Antibody variants against RNA polymerase subunit epsilon

The starting design is an antibody Fv that sits across strands and helices of DNA-directed RNA polymerase subunit epsilon from Lactobacillaceae. Its heavy chain mainly meets the strands, and its light chain a helix. All structures and binding outcomes here are computed, not measured.

Target: MIYKVLYQPNPQENPKRESTKSLYLNANTEAEVRDLIRDNTSYTVEYIQPLAGKHLEFEQKEPGFKITEFK

Starting design: VH: QVQLVQSGAEVKKPGSSVKVSCKASGGTLSGYAVNWVRQAPGQGLEWMGGIIPNYGLANYAQKFQGRVTITADKSTSTAYMELSSLRSEDTAVYYCARDLVRGGDILWAMDVWGQGTTVTVSS VL: QSVLTQPPSASGTPGQRVTISCSGSSSKKRMILINWYQQLPGTAPKLLIYDDDDRPSGVPDRFSGSKSGTSASLAISGLQSEDEADYYCAAFDHKPLITVFGGGIKLTVL

Predicted starting complex, target first:
């Protein structure tokens, strides 16, 4: 399942809307998404949204869409 | 089913502020998005902004950036919209609306609407 | 700068099919998810169609949505006098929490 993750990339900064970024992960659960972010980044997760159907198709057509993969 | 109950009508002077409340009854705002939409007399619908209460972060239409503040209190299932520096063209009915959610996915389609709050700005 | 344009009015006769339109002004195809709202006089808007062509529970199947290119349409078949209302399209921007309404179209049933 594809998840869209909204996050703050710098944990020392106050959360701001203009510094919020997004990435896309393939995972089975929201808990797995949280584990992947915790284990591979210092990002602060703000929102985790499962994407499917027409909403996923829309996001996939946006320039620069890609699935983030961690080793 | 869930109802959105808004605060009562207000009469305001130019230059003042108004804060409208929107309480979910028979349901929750948790996991949903809440929108504020206004309609001036004889005019169309105008989206002002919205909030995802679990985040506490709000997004605003460019026209209202700097004058509108949208907040939410998850513990009381209540959202708020505050509009400052009021002028006569802000006279309108103000609606709150909750987005449809399916499988945790917000569909950005307003399926539950409040009854509306009339705000009149006159000197 | 997503803008939705609707003609100001439309009309039809009872029993007929009418189609009302909504046009986008973006070349990027960013508005693939269109919602339709009905507003009866003196009432809050009601969701008729979401995600271009899906109906919420309780909306009759004589209301249908479609989209082609940068244009969207709401079709109402078997037109009834109670269908006389204002109809708004709304577009989803890919940013969360951003919705743009069309100007609305007043449907008169003659």
């Amino acid at each position: 399942m594809i998840y869209k993750v909204l996050y703050q990339p710098n944990p020392q900064e106050n959360p701001k809307r203009e510094s919020t970024k997004s990435l896309y992960l393939n995972a089975n659960t929201e808990a797995e998404v949280r584990d992947l972010i915790r284990d591979n980044t210092s990002y602060t997760v703000e929102y985790i949204q499962p994407l499917a159907g027409k909403h996923l198709e829309f996001e996939q057509k946006e320039p620069g869409f890609k699935i983030t993969e961690f080793k | 089913q869930v109802q959105l109950v808004q605060s009562g009508a207000e009469v305001k002077k130019p230059g003042s502020s108004v804060k409208v409340s929107c309480k979910a009854s028979g349901g929750t705002l948790s996991g949903y998005a809440v929108n504020w939409v206004r309609q001036a007399p004889g005019q169309g619908l105008e989206w002002m902004g919205g909030i995802i209460p679990n985040y506490g972060l709000a997004n605003y239409a460019q026209k209202f950036q700097g004058r509108v503040t949208i907040t939410a209190d998850k513990s009381t299932s209540t959202a708020y919209m505050e509009l400052s520096s009021l002028r006569s063209e802000d006279t309108a009915v103000y609606y709150c609306a909750r987005d449809l959610v399916r499988g945790g996915d917000i569909l950005w389609a307003m399926d539950v609407w409040g009854q509306g709050t009339t705000v009149t700005v006159s000197s | 700068q997503s803008v939705l344009t609707q003609p100001p009015s439309a009309s039809g006769t009872p029993g007929q099919r009418v189609t009302i339109s909504c046009s986008g002004s973006s070349s990027k195809k960013r508005m693939i998810l269109i919602n339709w709202y009905q507003q009866l006089p003196g009432t809050a808007p009601k969701l008729l169609i979401y995600d271009d062509d899906d109906r919420p529970s309780g909306v009759p199947d004589r209301f249908s949505g479609s989209k082609s290119g940068t244009s969207a349409s709401l079709a109402i078949s078997g037109l009834q006098s109670e269908d006389e209302a204002d109809y708004y399209c709304a577009a989803f921007d890919h940013k969360p929490l951003i919705t743009v309404f069309g100007g609305g179209i007043k449907l008169t049933v003659l």

The prefixes H: and L: mark the antibody's heavy and light chains, and unprefixed residues are the target's. Numbering is sequential along each chain.

H:Ile52, H:Tyr55 and H:Ile106 gather around Tyr47, while H:Asn59 hydrogen-bonds to Arg17. Light-chain loops cover Lys54, His55 and Phe58, with salt bridges to Lys54 and Glu62. Each design is made from, and compared with, the best so far, called the incumbent.

What does H:Ala58→Leu do in CDR-H2?

Prediction: The design is about as likely to bind as the start, by the model. Alanine and leucine both only graze Arg17, so the extra bulk finds no evident use. L:Pro96 loses its backbone hydrogen bond to Arg17, and the start remains the incumbent.

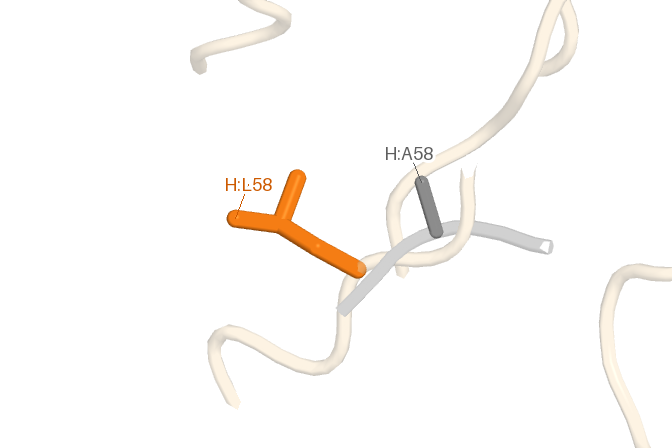
H:Ala58→Leu, with no target residue near enough to draw; close-ups show the old side chain gray, the new one orange and target residues blue. Only one of the repeated predictions is pictured each time, with dashes for its possible hydrogen bonds; the text goes by what most predictions agree on, which may be fewer bonds.

How does H:Ala58→Thr compare?

Prediction: This is a better predicted binder and becomes the incumbent. Threonine also only grazes Arg17, but nearby H:Tyr55 gains a hydrogen bond to the backbone of Ile48. The benefit may be indirect, with the branched threonine adjusting how the loop sits.

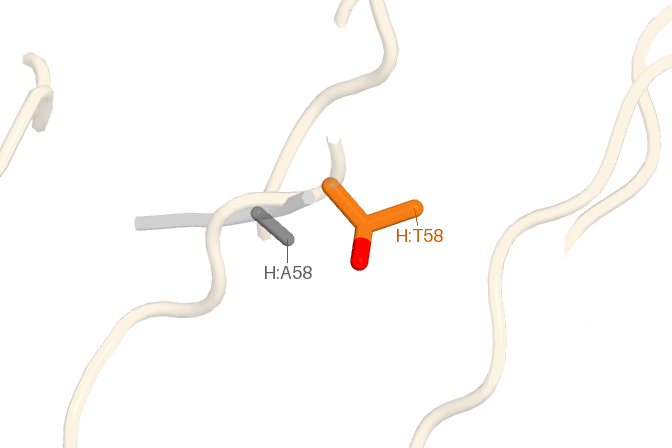
H:Ala58→Thr, with no target residue close enough to show.

What follows from H:Leu107→Val in CDR-H3?

Prediction: Modelled binding is about the same, so leucine stays. Either side chain just brushes His55. Elsewhere, H:Tyr55, H:Asp105 and L:Pro96 lose hydrogen bonds to Ile48, Gln49 and Arg17 respectively. New contacts may compensate: H:Trp108 meets Gln49, L:Pro96 meets Leu6, and the L:His94 backbone bonds to Lys4.

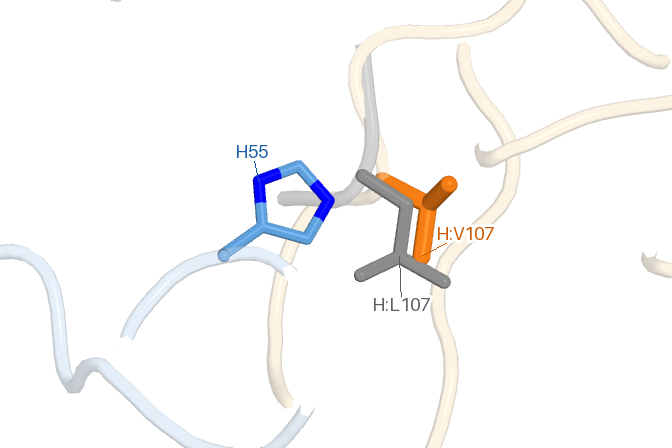
H:Leu107→Val beside target His55.

How does H:Tyr55→Lys fare in CDR-H2?

Prediction: The design is predicted to bind worse and is set aside. Tyrosine lies against Glu46 and Tyr47 and hydrogen-bonds to Glu30 and the Ile48 backbone. The lysine design cannot be placed reliably, so its contacts are unknown. A flexible, charged chain is probably a poor substitute for the ring and hydroxyl, even near glutamates.

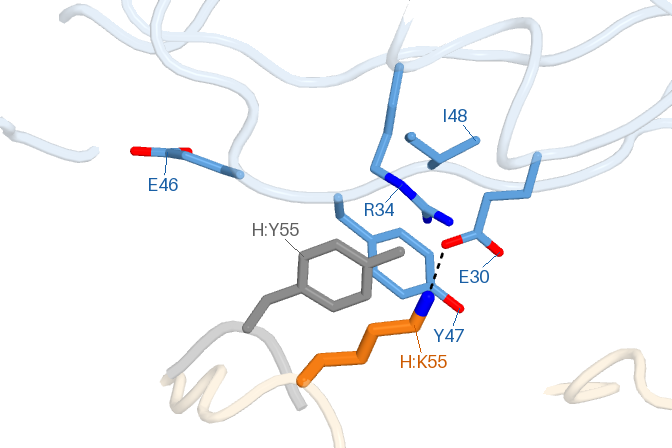
H:Tyr55→Lys with target Glu30, Arg34, Glu46, Tyr47 and Ile48.

What about L:Leu33→Tyr in CDR-L1?

Prediction: By the model, binding is less likely, and leucine is retained. Leucine rests against Lys54 and His55. Tyrosine lies against His55 and Phe58 and hydrogen-bonds to Glu59 and the His55 backbone. However, it gives up Lys54, and L:His94 loses Phe58, suggesting that the large ring disturbs more than its new bonds repay.

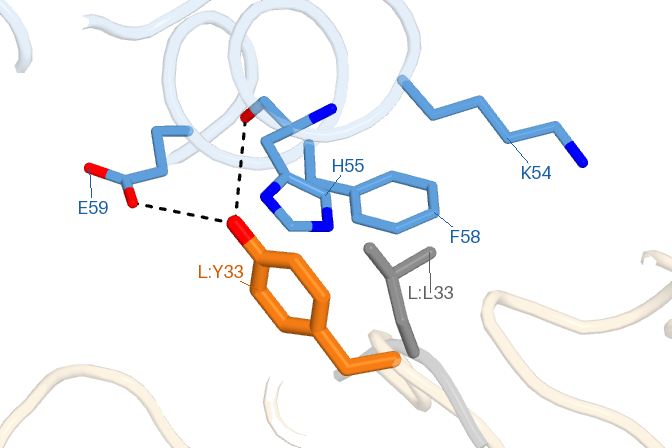
L:Leu33→Tyr with target Lys54, His55, Phe58 and Glu59.

What happens with L:Asp53→Arg in CDR-L2?

Prediction: The result is a far poorer predicted binder, and the incumbent stands. Aspartate forms a salt bridge with Lys54, whereas the arginine design yields no trustworthy arrangement to inspect. Reversing the charge plausibly turns attraction into repulsion.

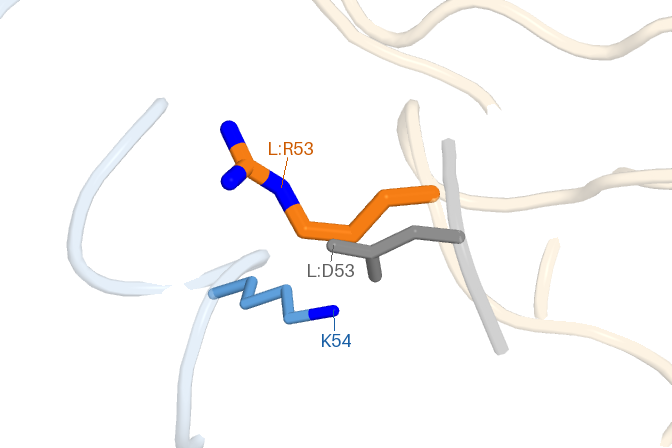
L:Asp53→Arg beside target Lys54.

Where does L:Ile32→Pro in CDR-L1 lead?

Prediction: This design is predicted to bind far better and takes over as incumbent. Isoleucine rests against Phe58, which proline hardly reaches, so the contacts do not explain the gain. Proline restricts the backbone and may hold the loop in a shape that suits the target helix.

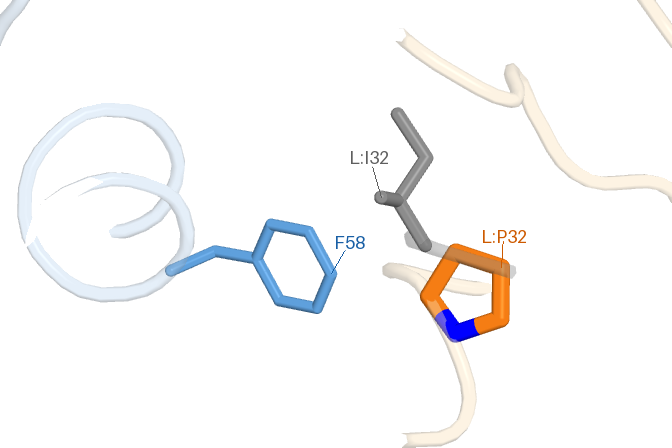
L:Ile32→Pro beside target Phe58.

What is the effect of L:Arg30→Ile in the same loop?

Prediction: It makes a poorer predicted binder and is not kept. Arginine lies along Phe58 and Lys61, hydrogen-bonds to the Phe58 backbone and forms a salt bridge with Glu62. Isoleucine preserves only the packing, which suggests that the charged tip matters.

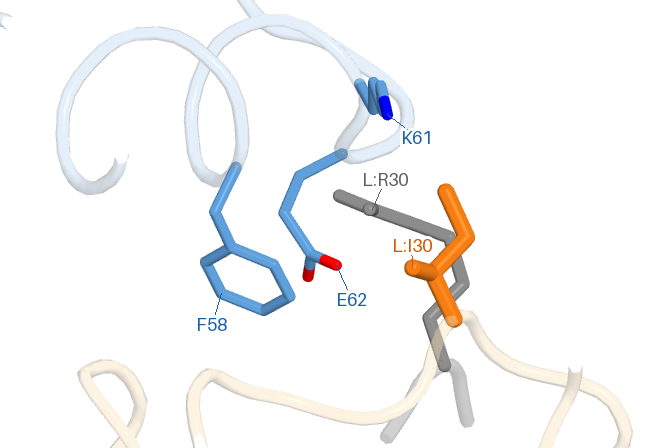
L:Arg30→Ile with target Phe58, Lys61 and Glu62.

How does the incumbent respond to L:Leu33→Ser?

Prediction: Binding becomes far less likely, by the model, so leucine stays. Its packing against Lys54 and His55 gives way to no lasting contact, and H:Ile106 loses a backbone hydrogen bond to Gln49. Serine appears too small and polar to fill this space.

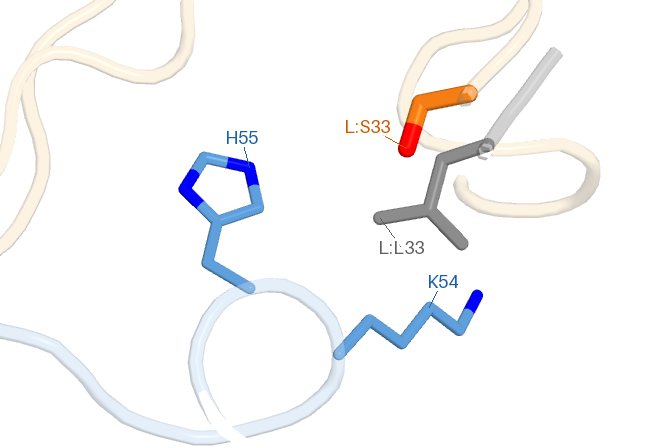
L:Leu33→Ser with target Lys54 and His55.

What does L:Arg30→Gly change?

Prediction: The design is predicted to bind worse and is dropped. Of arginine's contacts with Phe58, Lys61 and Glu62, only a faint touch on Phe58 survives. H:Asp105 and H:Ile106 also lose hydrogen bonds to Gln49. L:Lys29 now meets Phe58 and Glu62, and H:Trp108 meets Gln49, apparently without making up the difference.

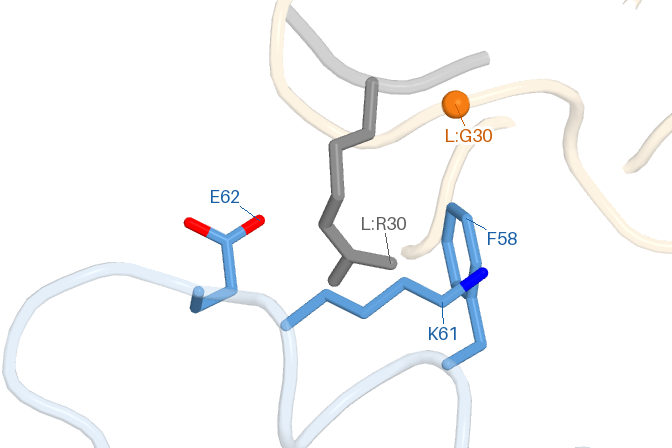
L:Arg30→Gly with target Phe58, Lys61 and Glu62.

And L:Leu33→Thr?

Prediction: This is a far poorer predicted binder, leaving the incumbent in place. Threonine loses leucine's packing against Lys54 and His55 and merely skims Phe58. Like serine, it probably lacks the nonpolar reach to cover the lysine's carbon chain and the histidine ring.

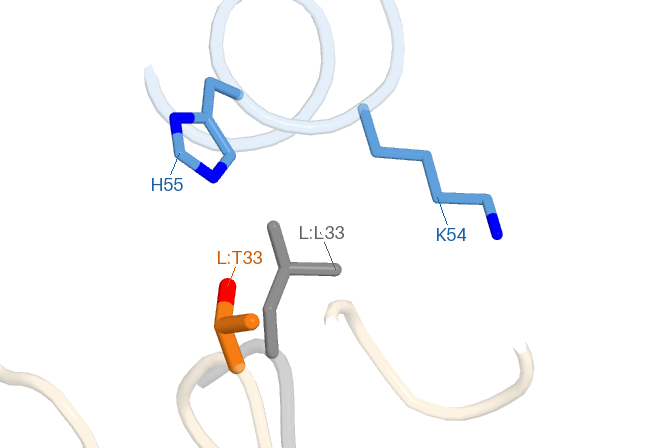
L:Leu33→Thr with target Lys54 and His55.

What comes of L:Leu33→Met?

Prediction: The model finds it less likely to bind, and leucine is kept. Methionine meets Lys54 and His55 just as leucine does, so the contacts leave the loss unexplained. Leucine's branched, less flexible shape may simply fit more closely.

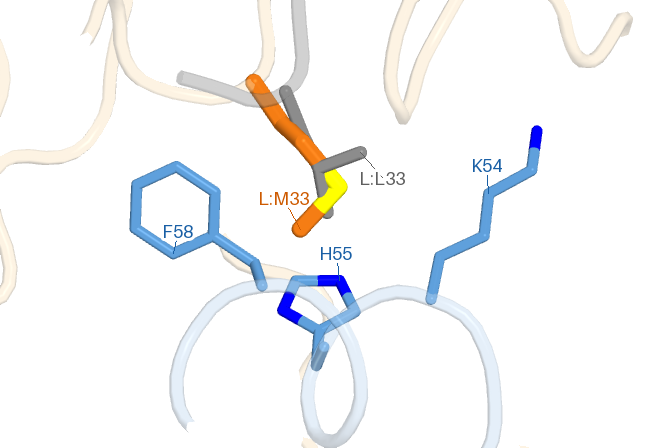
L:Leu33→Met with target Lys54, His55 and Phe58.

How does L:His94→Leu fare in CDR-L3?

Prediction: It is predicted to bind about equally well and is not adopted. Histidine lies against Phe58, Glu59 and Glu62, while leucine meets Lys4 and Gln49 instead. Gln49 also gains packing from H:Trp108 and loses hydrogen bonds with H:Asp105 and H:Ile106. The exchanges seem to balance.

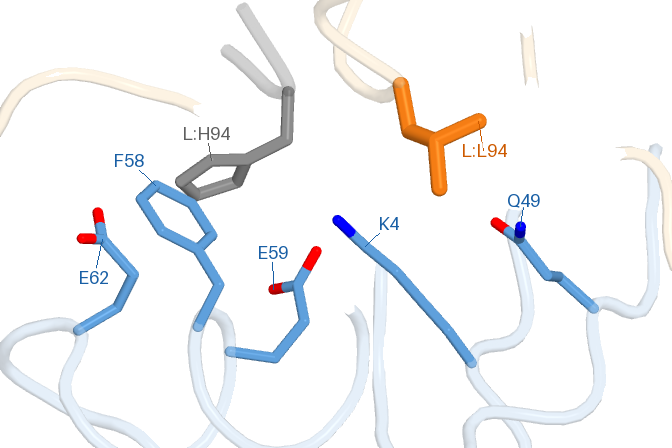
L:His94→Leu with target Lys4, Gln49, Phe58, Glu59 and Glu62.

What happens with H:Asp105→Gln in CDR-H3?

Prediction: The design is more likely to bind, by the model, and becomes the incumbent. Aspartate hydrogen-bonds to Gln49 and touches Pro50. Glutamine gives up that bond but lies along Pro50, Leu51 and Ala52 and hydrogen-bonds to the Ala52 backbone. A longer, neutral amide seems to suit this largely nonpolar stretch.

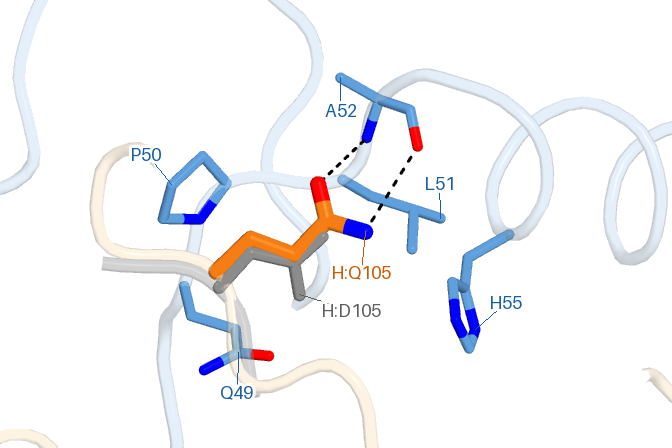
H:Asp105→Gln with target Gln49, Pro50, Leu51, Ala52 and His55.

What does L:Pro96→Thr do in CDR-L3?

Prediction: It gives a comparable predicted binder, so proline stays. In this setting neither residue keeps a consistent contact with the target. The L:His94 backbone gains a hydrogen bond to Lys4, and L:Lys95 a salt bridge with Glu62, without a clear benefit.

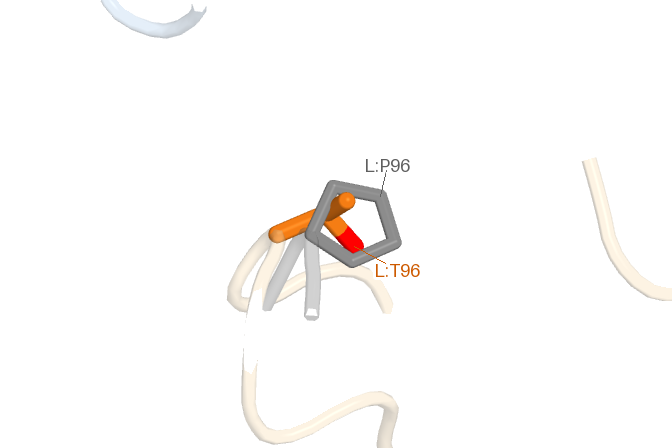
L:Pro96→Thr, with no target residue close enough to show.

The best design overall carries H:Ala58→Thr/H:Asp105→Gln/L:Ile32→Pro. It is predicted to bind far better than the start, and its interface is modelled with confidence.

Final design: VH: QVQLVQSGAEVKKPGSSVKVSCKASGGTLSGYAVNWVRQAPGQGLEWMGGIIPNYGLTNYAQKFQGRVTITADKSTSTAYMELSSLRSEDTAVYYCARDLVRGGQILWAMDVWGQGTTVTVSS VL: QSVLTQPPSASGTPGQRVTISCSGSSSKKRMPLINWYQQLPGTAPKLLIYDDDDRPSGVPDRFSGSKSGTSASLAISGLQSEDEADYYCAAFDHKPLITVFGGGIKLTVL

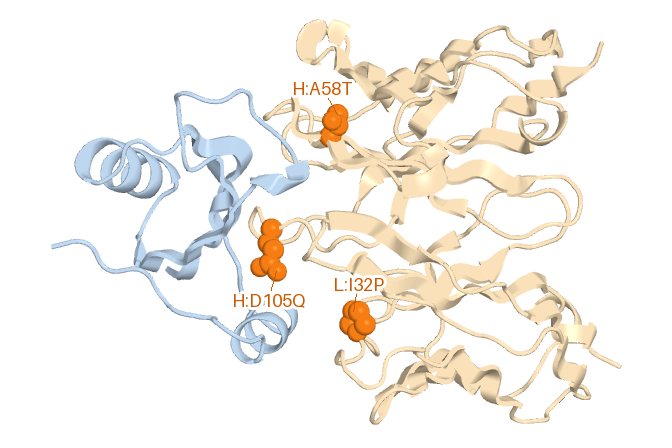
The final complex, with the target pale blue, the antibody pale orange and side chains that differ from the start as orange spheres.

What does this target want from a binder?

Along the helix, the predictions favor complementary charges around closely fitted packing. Acidic L:Asp53 and L:Asp54 pair with Lys54, and L:Arg30 reaches past Phe58 to Glu62. L:Leu33 covers Lys54 and His55, and proline is strongly preferred to isoleucine at L:32, perhaps for loop shape.

Across the strand and adjoining loop, they favor aromatic H:Tyr55, with nonpolar neighbours around Tyr47, and neutral H:Gln105 reaching the Ala52 backbone. Threonine is preferred at H:58, whose backbone bonds to Arg17 in the final complex.

The predictions argue against arginine facing Lys54, lysine in place of H:Tyr55, and removing the charged tip of L:Arg30. At L:33, small polar substitutions cost most, though tyrosine and methionine also fall short. Added contacts alone do not ensure a better predicted binder.